User: Which surface of LolA, a cell envelope biogenesis protein from Campylobacterota, does this 86-residue minibinder cover?

Target: MRYLLILLFNIVLFAHSYNFDENKFVFAIGNTFHKVGNISFTKDKATITYSSPRYKQIIKNENNISIEGKSGKKYHLKGEALSHTKQFIDIMIKLGQFNEIKNNRDFDVKKENDKYILSFKNELRQMFLKAEVKVKNSKVTSFKLFMKNNDTLEIVKR

Starting binder: MKLTKKDLKEGKPVRRKLKAGSTVIVEGKEQKIKPIYAGKPAVIRKLPDIDENLYELQLSIDDPKDSAFSSIYVKNVSDLSNLKLE

The predicted pose of the binder on its target:
Amino acid sequence: MRYLLILLFNIVLFAHSYNFDENKFVFAIGNTFHKVGNISFTKDKATITYSSPRYKQIIKNENNISIEGKSGKKYHLKGEALSHTKQFIDIMIKLGQFNEIKNNRDFDVKKENDKYILSFKNELRQMFLKAEVKVKNSKVTSFKLFMKNNDTLEIVKR
Amino acid sequence: MKLTKKDLKEGKPVRRKLKAGSTVIVEGKEQKIKPIYAGKPAVIRKLPDIDENLYELQLSIDDPKDSAFSSIYVKNVSDLSNLKLE
Repeated sequence: MRYLLILLFNIVLFAHSYNFDENKFVFAIGNTFHKVGNISFTKDKATITYSSPRYKQIIKNENNISIEGKSGKKYHLKGEALSHTKQFIDIMIKLGQFNEIKNNRDFDVKKENDKYILSFKNELRQMFLKAEVKVKNSKVTSFKLFMKNNDTLEIVKR
Repeated sequence: MKLTKKDLKEGKPVRRKLKAGSTVIVEGKEQKIKPIYAGKPAVIRKLPDIDENLYELQLSIDDPKDSAFSSIYVKNVSDLSNLKLE
């Protein structure tokens, strides 16, 4: 009993995660594509695991991001792919947590009833214009990113 | 111009201008690319093969270096065969 409580307490202190549906609208072809995944994160590490339609892991440590497939083969992101994927992971972490939905250097927040409108600024504004974050019982339930290229990306927490 | 597997090696993106009337096959279905991309940059590259060959078509309205782009992922070079490129 004592050791089980210590183990559970340690788990709660070090890791956060959520399961999600991802819906990406690709404006260039006018179509929406769906993925099912999980994000797990600590202070220093984040892992996105897509389970449908195809398995893929995106693993972020400090300044390093790798992609790993079902076979265990992996490669490391560089250049723009590294930068853009880091921004995406950081957004998944921040917008998935209600206590992070407040004004900061990355966005300004306006509350509208049961949702929050985020206006992106600075470096993030080059890819992202705004987000709509839905909240229920002080928990984020979904967010939708509106990109400068007219794509949208919606994350619905499960 | 027709793209072949020889043209698309890892680390060597193909950079062209897209012409009107281009289509791309995504998940077995032919998709029309919106006319606003005609005359605009298209970047095609082969991604590292983790489970299957993967090719990325990047489309932008502005200069690819300074703009957000839209990415379309396909499994086969033949899925790109109906792109009209300059």

Expert: It covers several target strands and adjoining loops, including a largely hydrophobic stretch from Phe27 to Phe33, a lysine-rich one from Ile67 to Tyr75, and polar spots at Arg54, Asn149 and Asp151. All structures and outcomes here are predictions, with no affinity measurements behind them. Each variant is compared with the template, the best binder so far.

User: What does p.Gln31Tyr do? This strand glutamine rests against target Ile29 and hydrogen-bonds to Asn31.

Expert: The variant scores above the start and becomes the template. The tyrosine retains both interactions and also packs against target Asn31, so its ring probably adds contact surface while preserving hydrogen bonding.

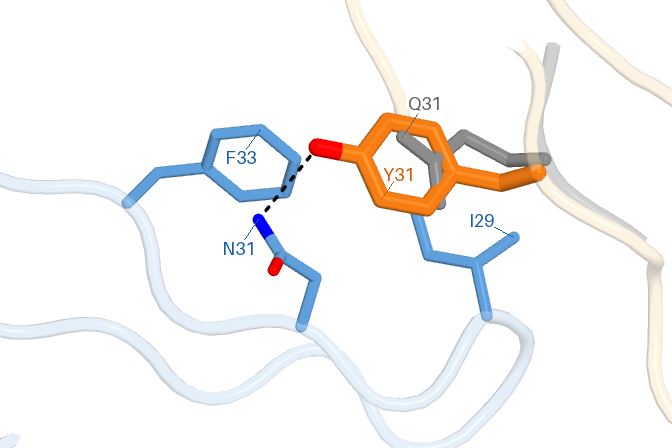
Replacement p.Gln31Tyr, old side chain gray and new orange, with target Ile29, Asn31 and Phe33 in blue. Dashes in these pictures mark polar contacts in a single prediction; some don't hold up in repeat predictions, and the text doesn't count them.

User: And p.Lys34Ile? This loop lysine lies against target Phe27 and shares a backbone hydrogen bond with Ala28.

Expert: It is predicted to be neutral, so the template stays. Isoleucine keeps those contacts and adds packing on target Ala28, while contacts shift around binder Asp51. A bond between backbones plausibly tolerates different side chains.

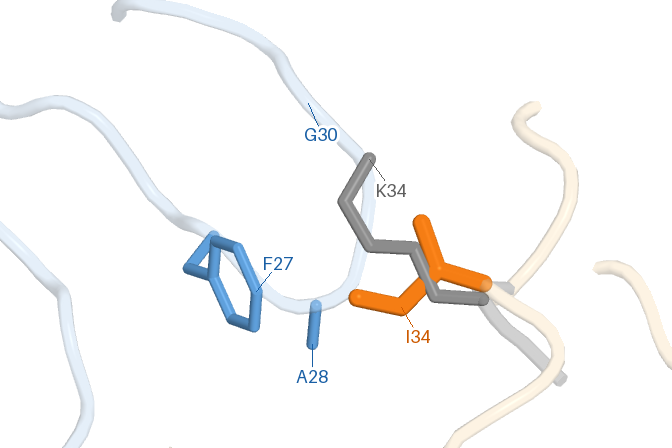
Replacement p.Lys34Ile with target Phe27, Ala28 and Gly30.

User: Binder Ile50, in a loop, nestles against target Ile67, Gly69, Lys73 and Tyr75. How does p.Ile50Thr fare?

Expert: It ranks level with the template and is not kept. The smaller, more polar threonine only grazes the target, suggesting that the isoleucine's packing contributes little.

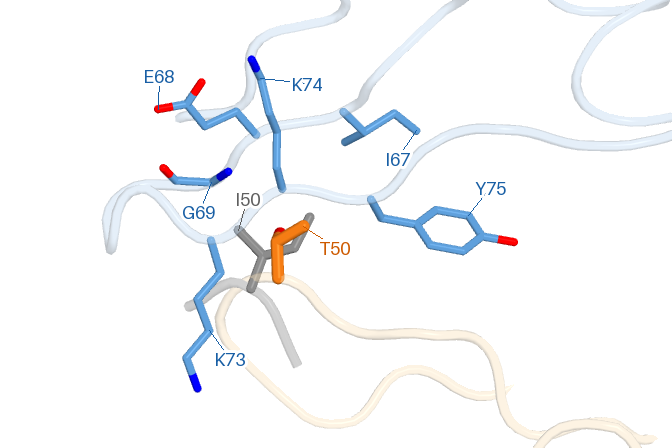
Replacement p.Ile50Thr with target Ile67, Gly69, Lys73 and Tyr75.

User: What about p.Ser71Gln, at a strand serine that skims target Lys24 and Val26?

Expert: The replacement is predicted to be harmless, but is not adopted. Glutamine finds no lasting partner, which may explain why its extra length brings nothing.

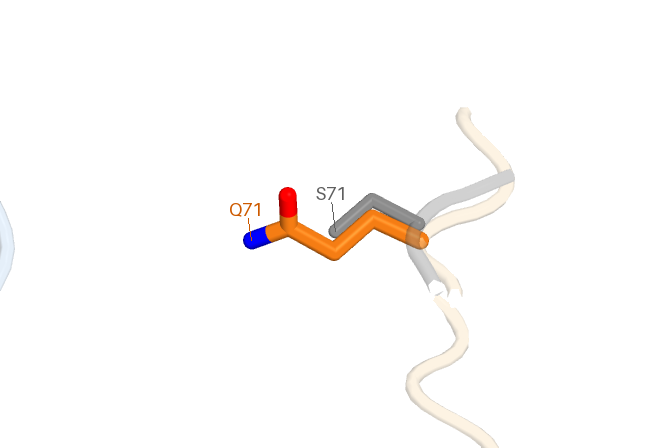
Replacement p.Ser71Gln, with no target residue near enough to draw.

User: Suppose p.Val26Tyr, p.Lys32Trp, p.Lys34Phe and p.Phe69His come together. On the binder's strands, Val26 meets target Phe33, and Lys32 brushes target Ala28 and Ile29. In its loops, Lys34 and Phe69 bond through their backbones to target Ala28 and Asn149, respectively.

Expert: This variant scores far below the template and is dropped. Those contacts survive, and binder Phe34 spreads across target Phe27 through Gly30, although binder Asp51 loses its packing on target Lys70. The contacts do not explain so large a fall, and no single replacement can be blamed.

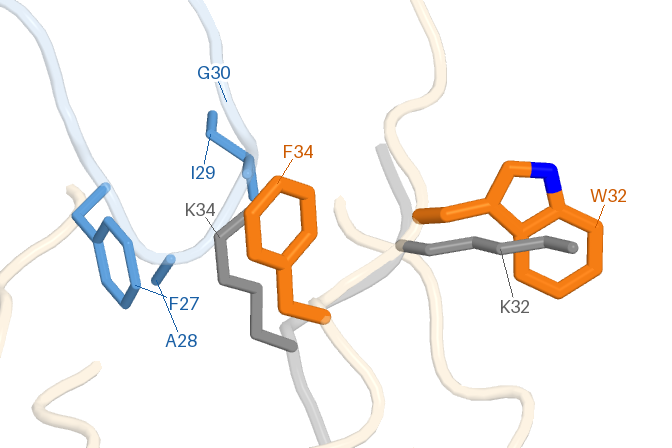
Replacements p.Lys34Phe and p.Lys32Trp with target Phe27, Ala28, Ile29 and Gly30.

User: What happens with p.Ile72Phe? This strand isoleucine sits against target Val26 and Ile29.

Expert: The ranking hardly moves, and isoleucine stays. Phenylalanine covers the same nonpolar residues, so either hydrophobic shape seems to serve.

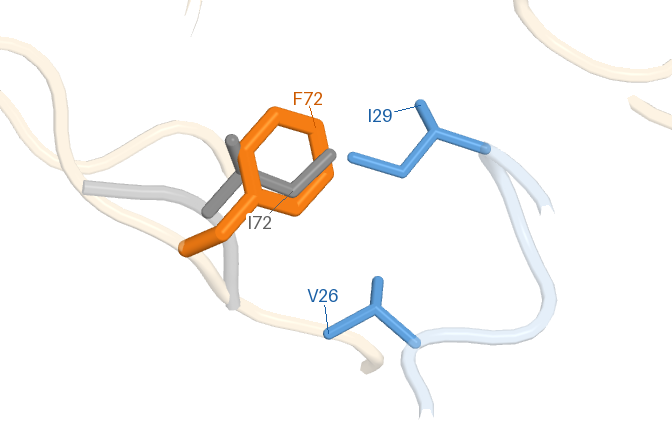
Replacement p.Ile72Phe with target Val26 and Ile29.

User: And p.Ile36Tyr, where the template's loop isoleucine just reaches target Phe27?

Expert: It is predicted to be neutral and is set aside. Tyrosine makes no persistent contact, suggesting a peripheral position. Elsewhere, binder Ile61 gains packing on target Asn149, while binder Ser70 loses its hydrogen bond to target Asp151.

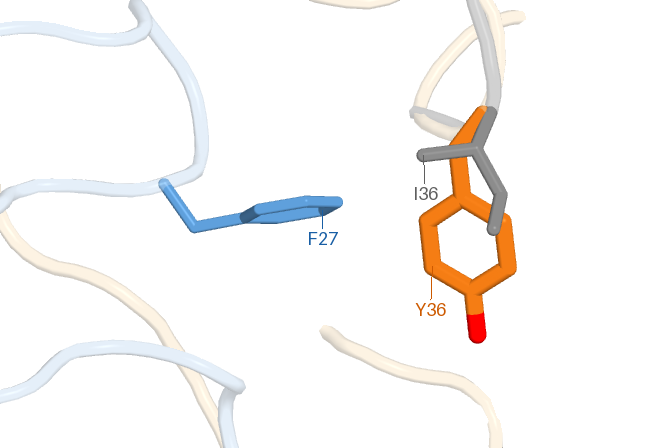
Replacement p.Ile36Tyr with target Phe27.

User: How does p.Ile50Ser affect the loop that lies against target Ile67, Gly69, Lys73 and Tyr75?

Expert: The variant scores alongside the template, which stands. Serine has only a glancing contact with target Tyr75. As with threonine, hydrophobic bulk appears dispensable here.

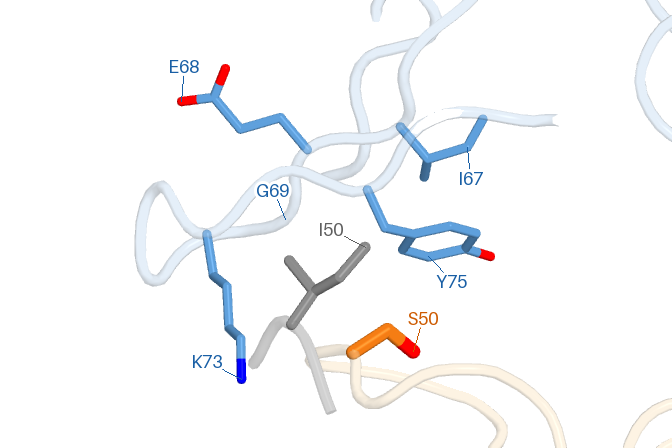
Replacement p.Ile50Ser with target Ile67, Gly69, Lys73 and Tyr75.

User: Binder Ile33, in a loop, lightly touches target Ala28 and Ile29. What does p.Ile33Arg do?

Expert: It is predicted to be strongly deleterious and is discarded. The binder can no longer be placed reliably on the target, so the new contacts are unknown. Perhaps isoleucine supports the local fold in a way that a long, charged arginine cannot.

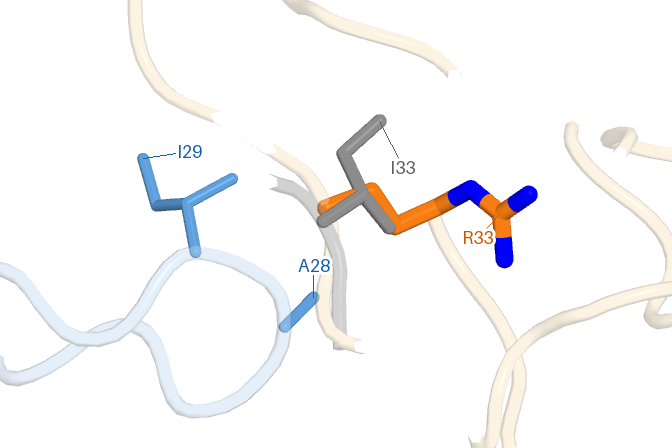
Replacement p.Ile33Arg with target Ala28 and Ile29.

User: Consider p.Val26Trp, p.Ile50Gln, p.Asp51His and p.Lys75Glu together. Binder Val26 meets target Phe33, and binder Ile50 the patch around target Tyr75. Among the binder's loop residues, Asp51 hydrogen-bonds to target Lys70 and Ser71, and Lys75 sits near the similarly charged target Arg54.

Expert: The combination ranks far lower and is rejected. Tryptophan still meets target Phe33 and glutamate forms a salt bridge with target Arg54, but glutamine retains only target Tyr75 and histidine has no stable partner. Loosening adjacent loop residues may be costly, as may the bulky tryptophan, but their effects cannot be separated.

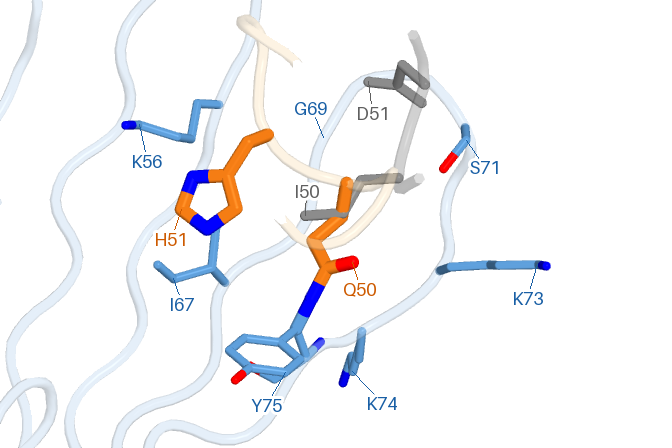
Replacements p.Ile50Gln and p.Asp51His with target Ile67, Gly69, Ser71, Lys73 and Tyr75.

User: What about p.Asp51Asn alone? The aspartate packs against target Gly69 and Lys70, besides bonding to Lys70 and Ser71.

Expert: It is predicted to be harmless, leaving the template as it is. Uncharged asparagine gives up those contacts and merely skims target Lys56 and Ile67, so the aspartate's hydrogen bonds appear inessential.

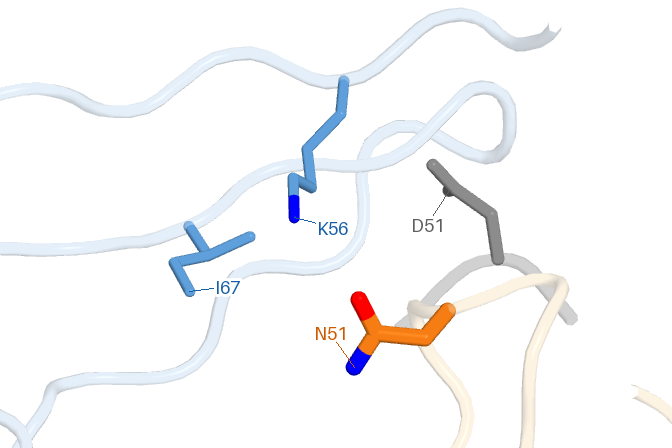
Replacement p.Asp51Asn with target Lys56 and Ile67, the old binder overlaid on the new pose.

User: And p.Asp66Gln, at a loop aspartate in faint contact with target Lys148?

Expert: This one ranks about the same and is not retained. Glutamine's contact is equally faint, so the negative charge probably offers little attraction here.

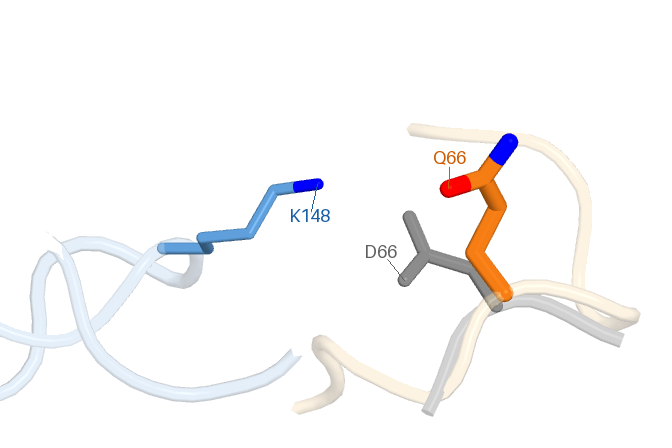
Replacement p.Asp66Gln with target Lys148.

User: What if p.Asp51Val puts a nonpolar side chain where aspartate bonds to target Lys70 and Ser71?

Expert: The predicted effect is neutral, and aspartate remains. Valine loses those bonds and leans on target Lys56 instead, while binder Ile50 parts from target Ile67. This loop seems able to settle in several comparable ways.

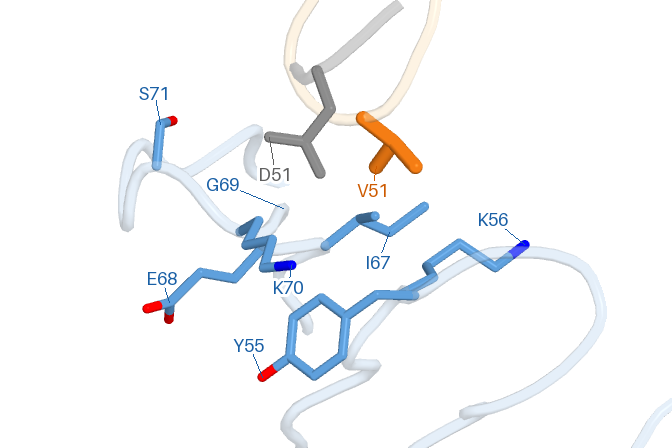
Replacement p.Asp51Val with target Lys56, Ile67, Gly69, Lys70 and Ser71.

User: In that loop, binder Glu52 forms a salt bridge with target Arg54. How does p.Glu52Arg fare?

Expert: It scores on a par with the template and is not carried forward. The bridge disappears, and arginine scarcely reaches target Arg54. The pair may be exposed to water, which would weaken both attraction and repulsion.

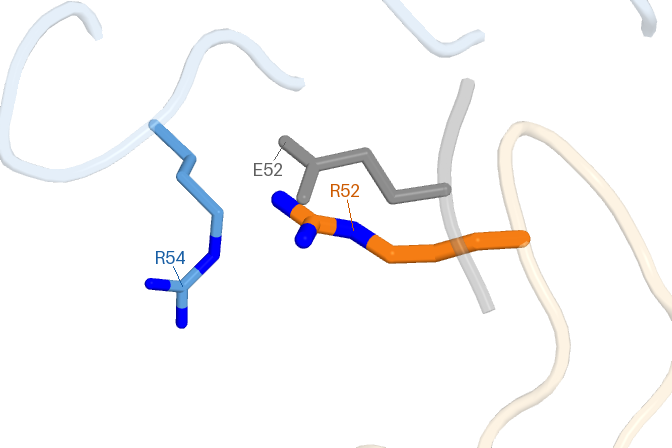
Replacement p.Glu52Arg with target Arg54.

User: Take the loop replacements p.Ile33Tyr, p.Asp49Tyr, p.Ile50Val and p.Phe69Pro. On the target, the old residues respectively brush Ala28 and Ile29, graze Lys73, cover the Ile67 and Tyr75 patch, and bond to Asn149.

Expert: Together they are predicted to be harmful, so the template holds. Binder Tyr33 packs against target Ala28 and Ile29, and binder Tyr49 against target Ile67 and Tyr75. Valine keeps only target Lys73, and proline preserves the backbone bond. The contacts give no clear cause, though the added bulk or rigid proline might strain the loops.

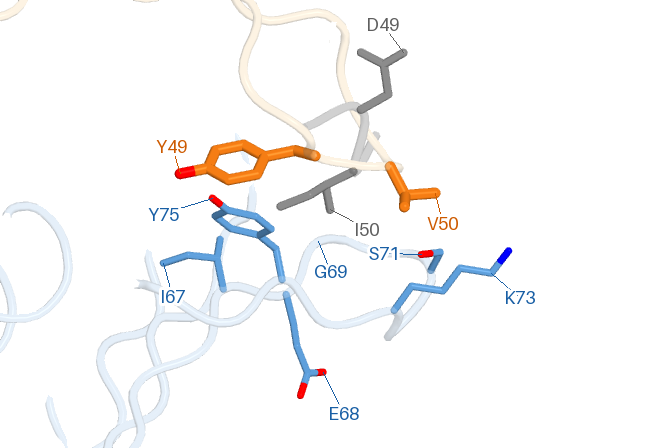
Replacements p.Ile50Val and p.Asp49Tyr with target Ile67, Gly69, Lys73 and Tyr75.

User: What about the strand replacements p.Lys32Glu, p.Arg45Glu, p.Ser71Asn and p.Tyr73Glu? The lysine brushes target Ala28 and Ile29, the serine skims target Lys24 and Val26, and the others have no consistent target partner.

Expert: This variant ranks higher and becomes the template. Its new residues touch little: binder Glu32 grazes target Ala28 and Ile29, binder Asn71 target Lys24, and binder Glu73 target Arg54 and Lys56, while binder Glu45 remains unengaged. A more negative binder may better complement this positively charged surface, but no replacement can be credited alone.

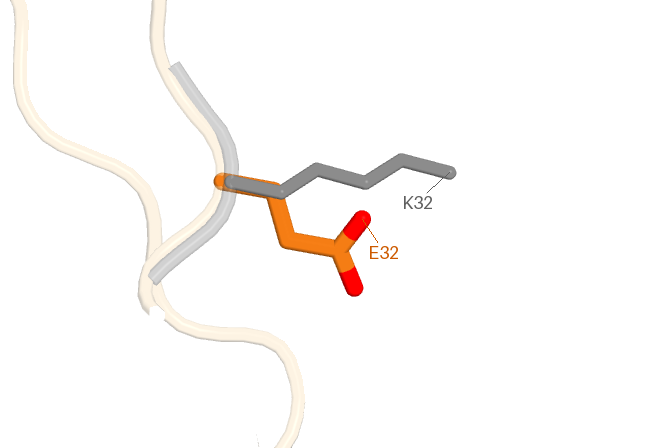
Replacement p.Lys32Glu, with no target residue near enough to draw.

User: Which design is best overall?

Expert: The one carrying p.Gln31Tyr, p.Lys32Glu, p.Arg45Glu, p.Ser71Asn and p.Tyr73Glu. It scores far above the start, and its interface is predicted with confidence.

Final binder: MKLTKKDLKEGKPVRRKLKAGSTVIVEGKEYEIKPIYAGKPAVIEKLPDIDENLYELQLSIDDPKDSAFSNIEVKNVSDLSNLKLE

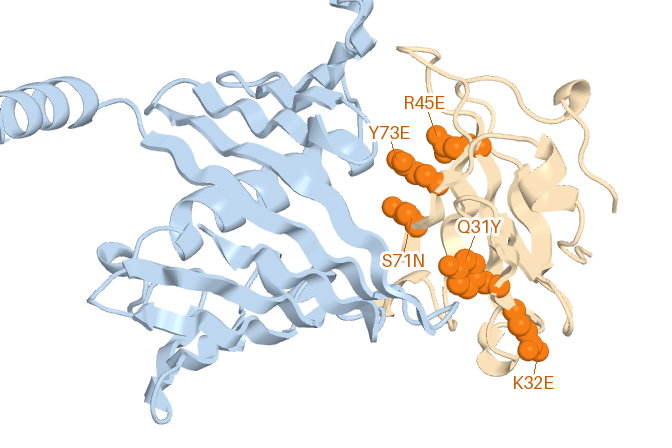
The final complex, target pale blue and binder pale orange, with side chains that differ from the start as orange spheres.

User: What does this target want from a binder?

Expert: The predictions favor tyrosine at binder position 31, which in the final design lies against target Ile29, Asn31 and Phe33 and hydrogen-bonds to Asn31. Binder Val26, Tyr37 and Ile72 supply hydrophobic or aromatic packing along the same stretch. Backbone hydrogen bonds from binder positions 34 and 69 persist with different side chains, and a more acidic surrounding surface appears helpful.

Binder positions 50 to 52 contact the target yet tolerate every single replacement tried. The predictions argue against arginine at binder position 33, where isoleucine is the safer choice, and against the tested combinations that introduce large aromatics alongside other interface changes, even when they add packing or a salt bridge.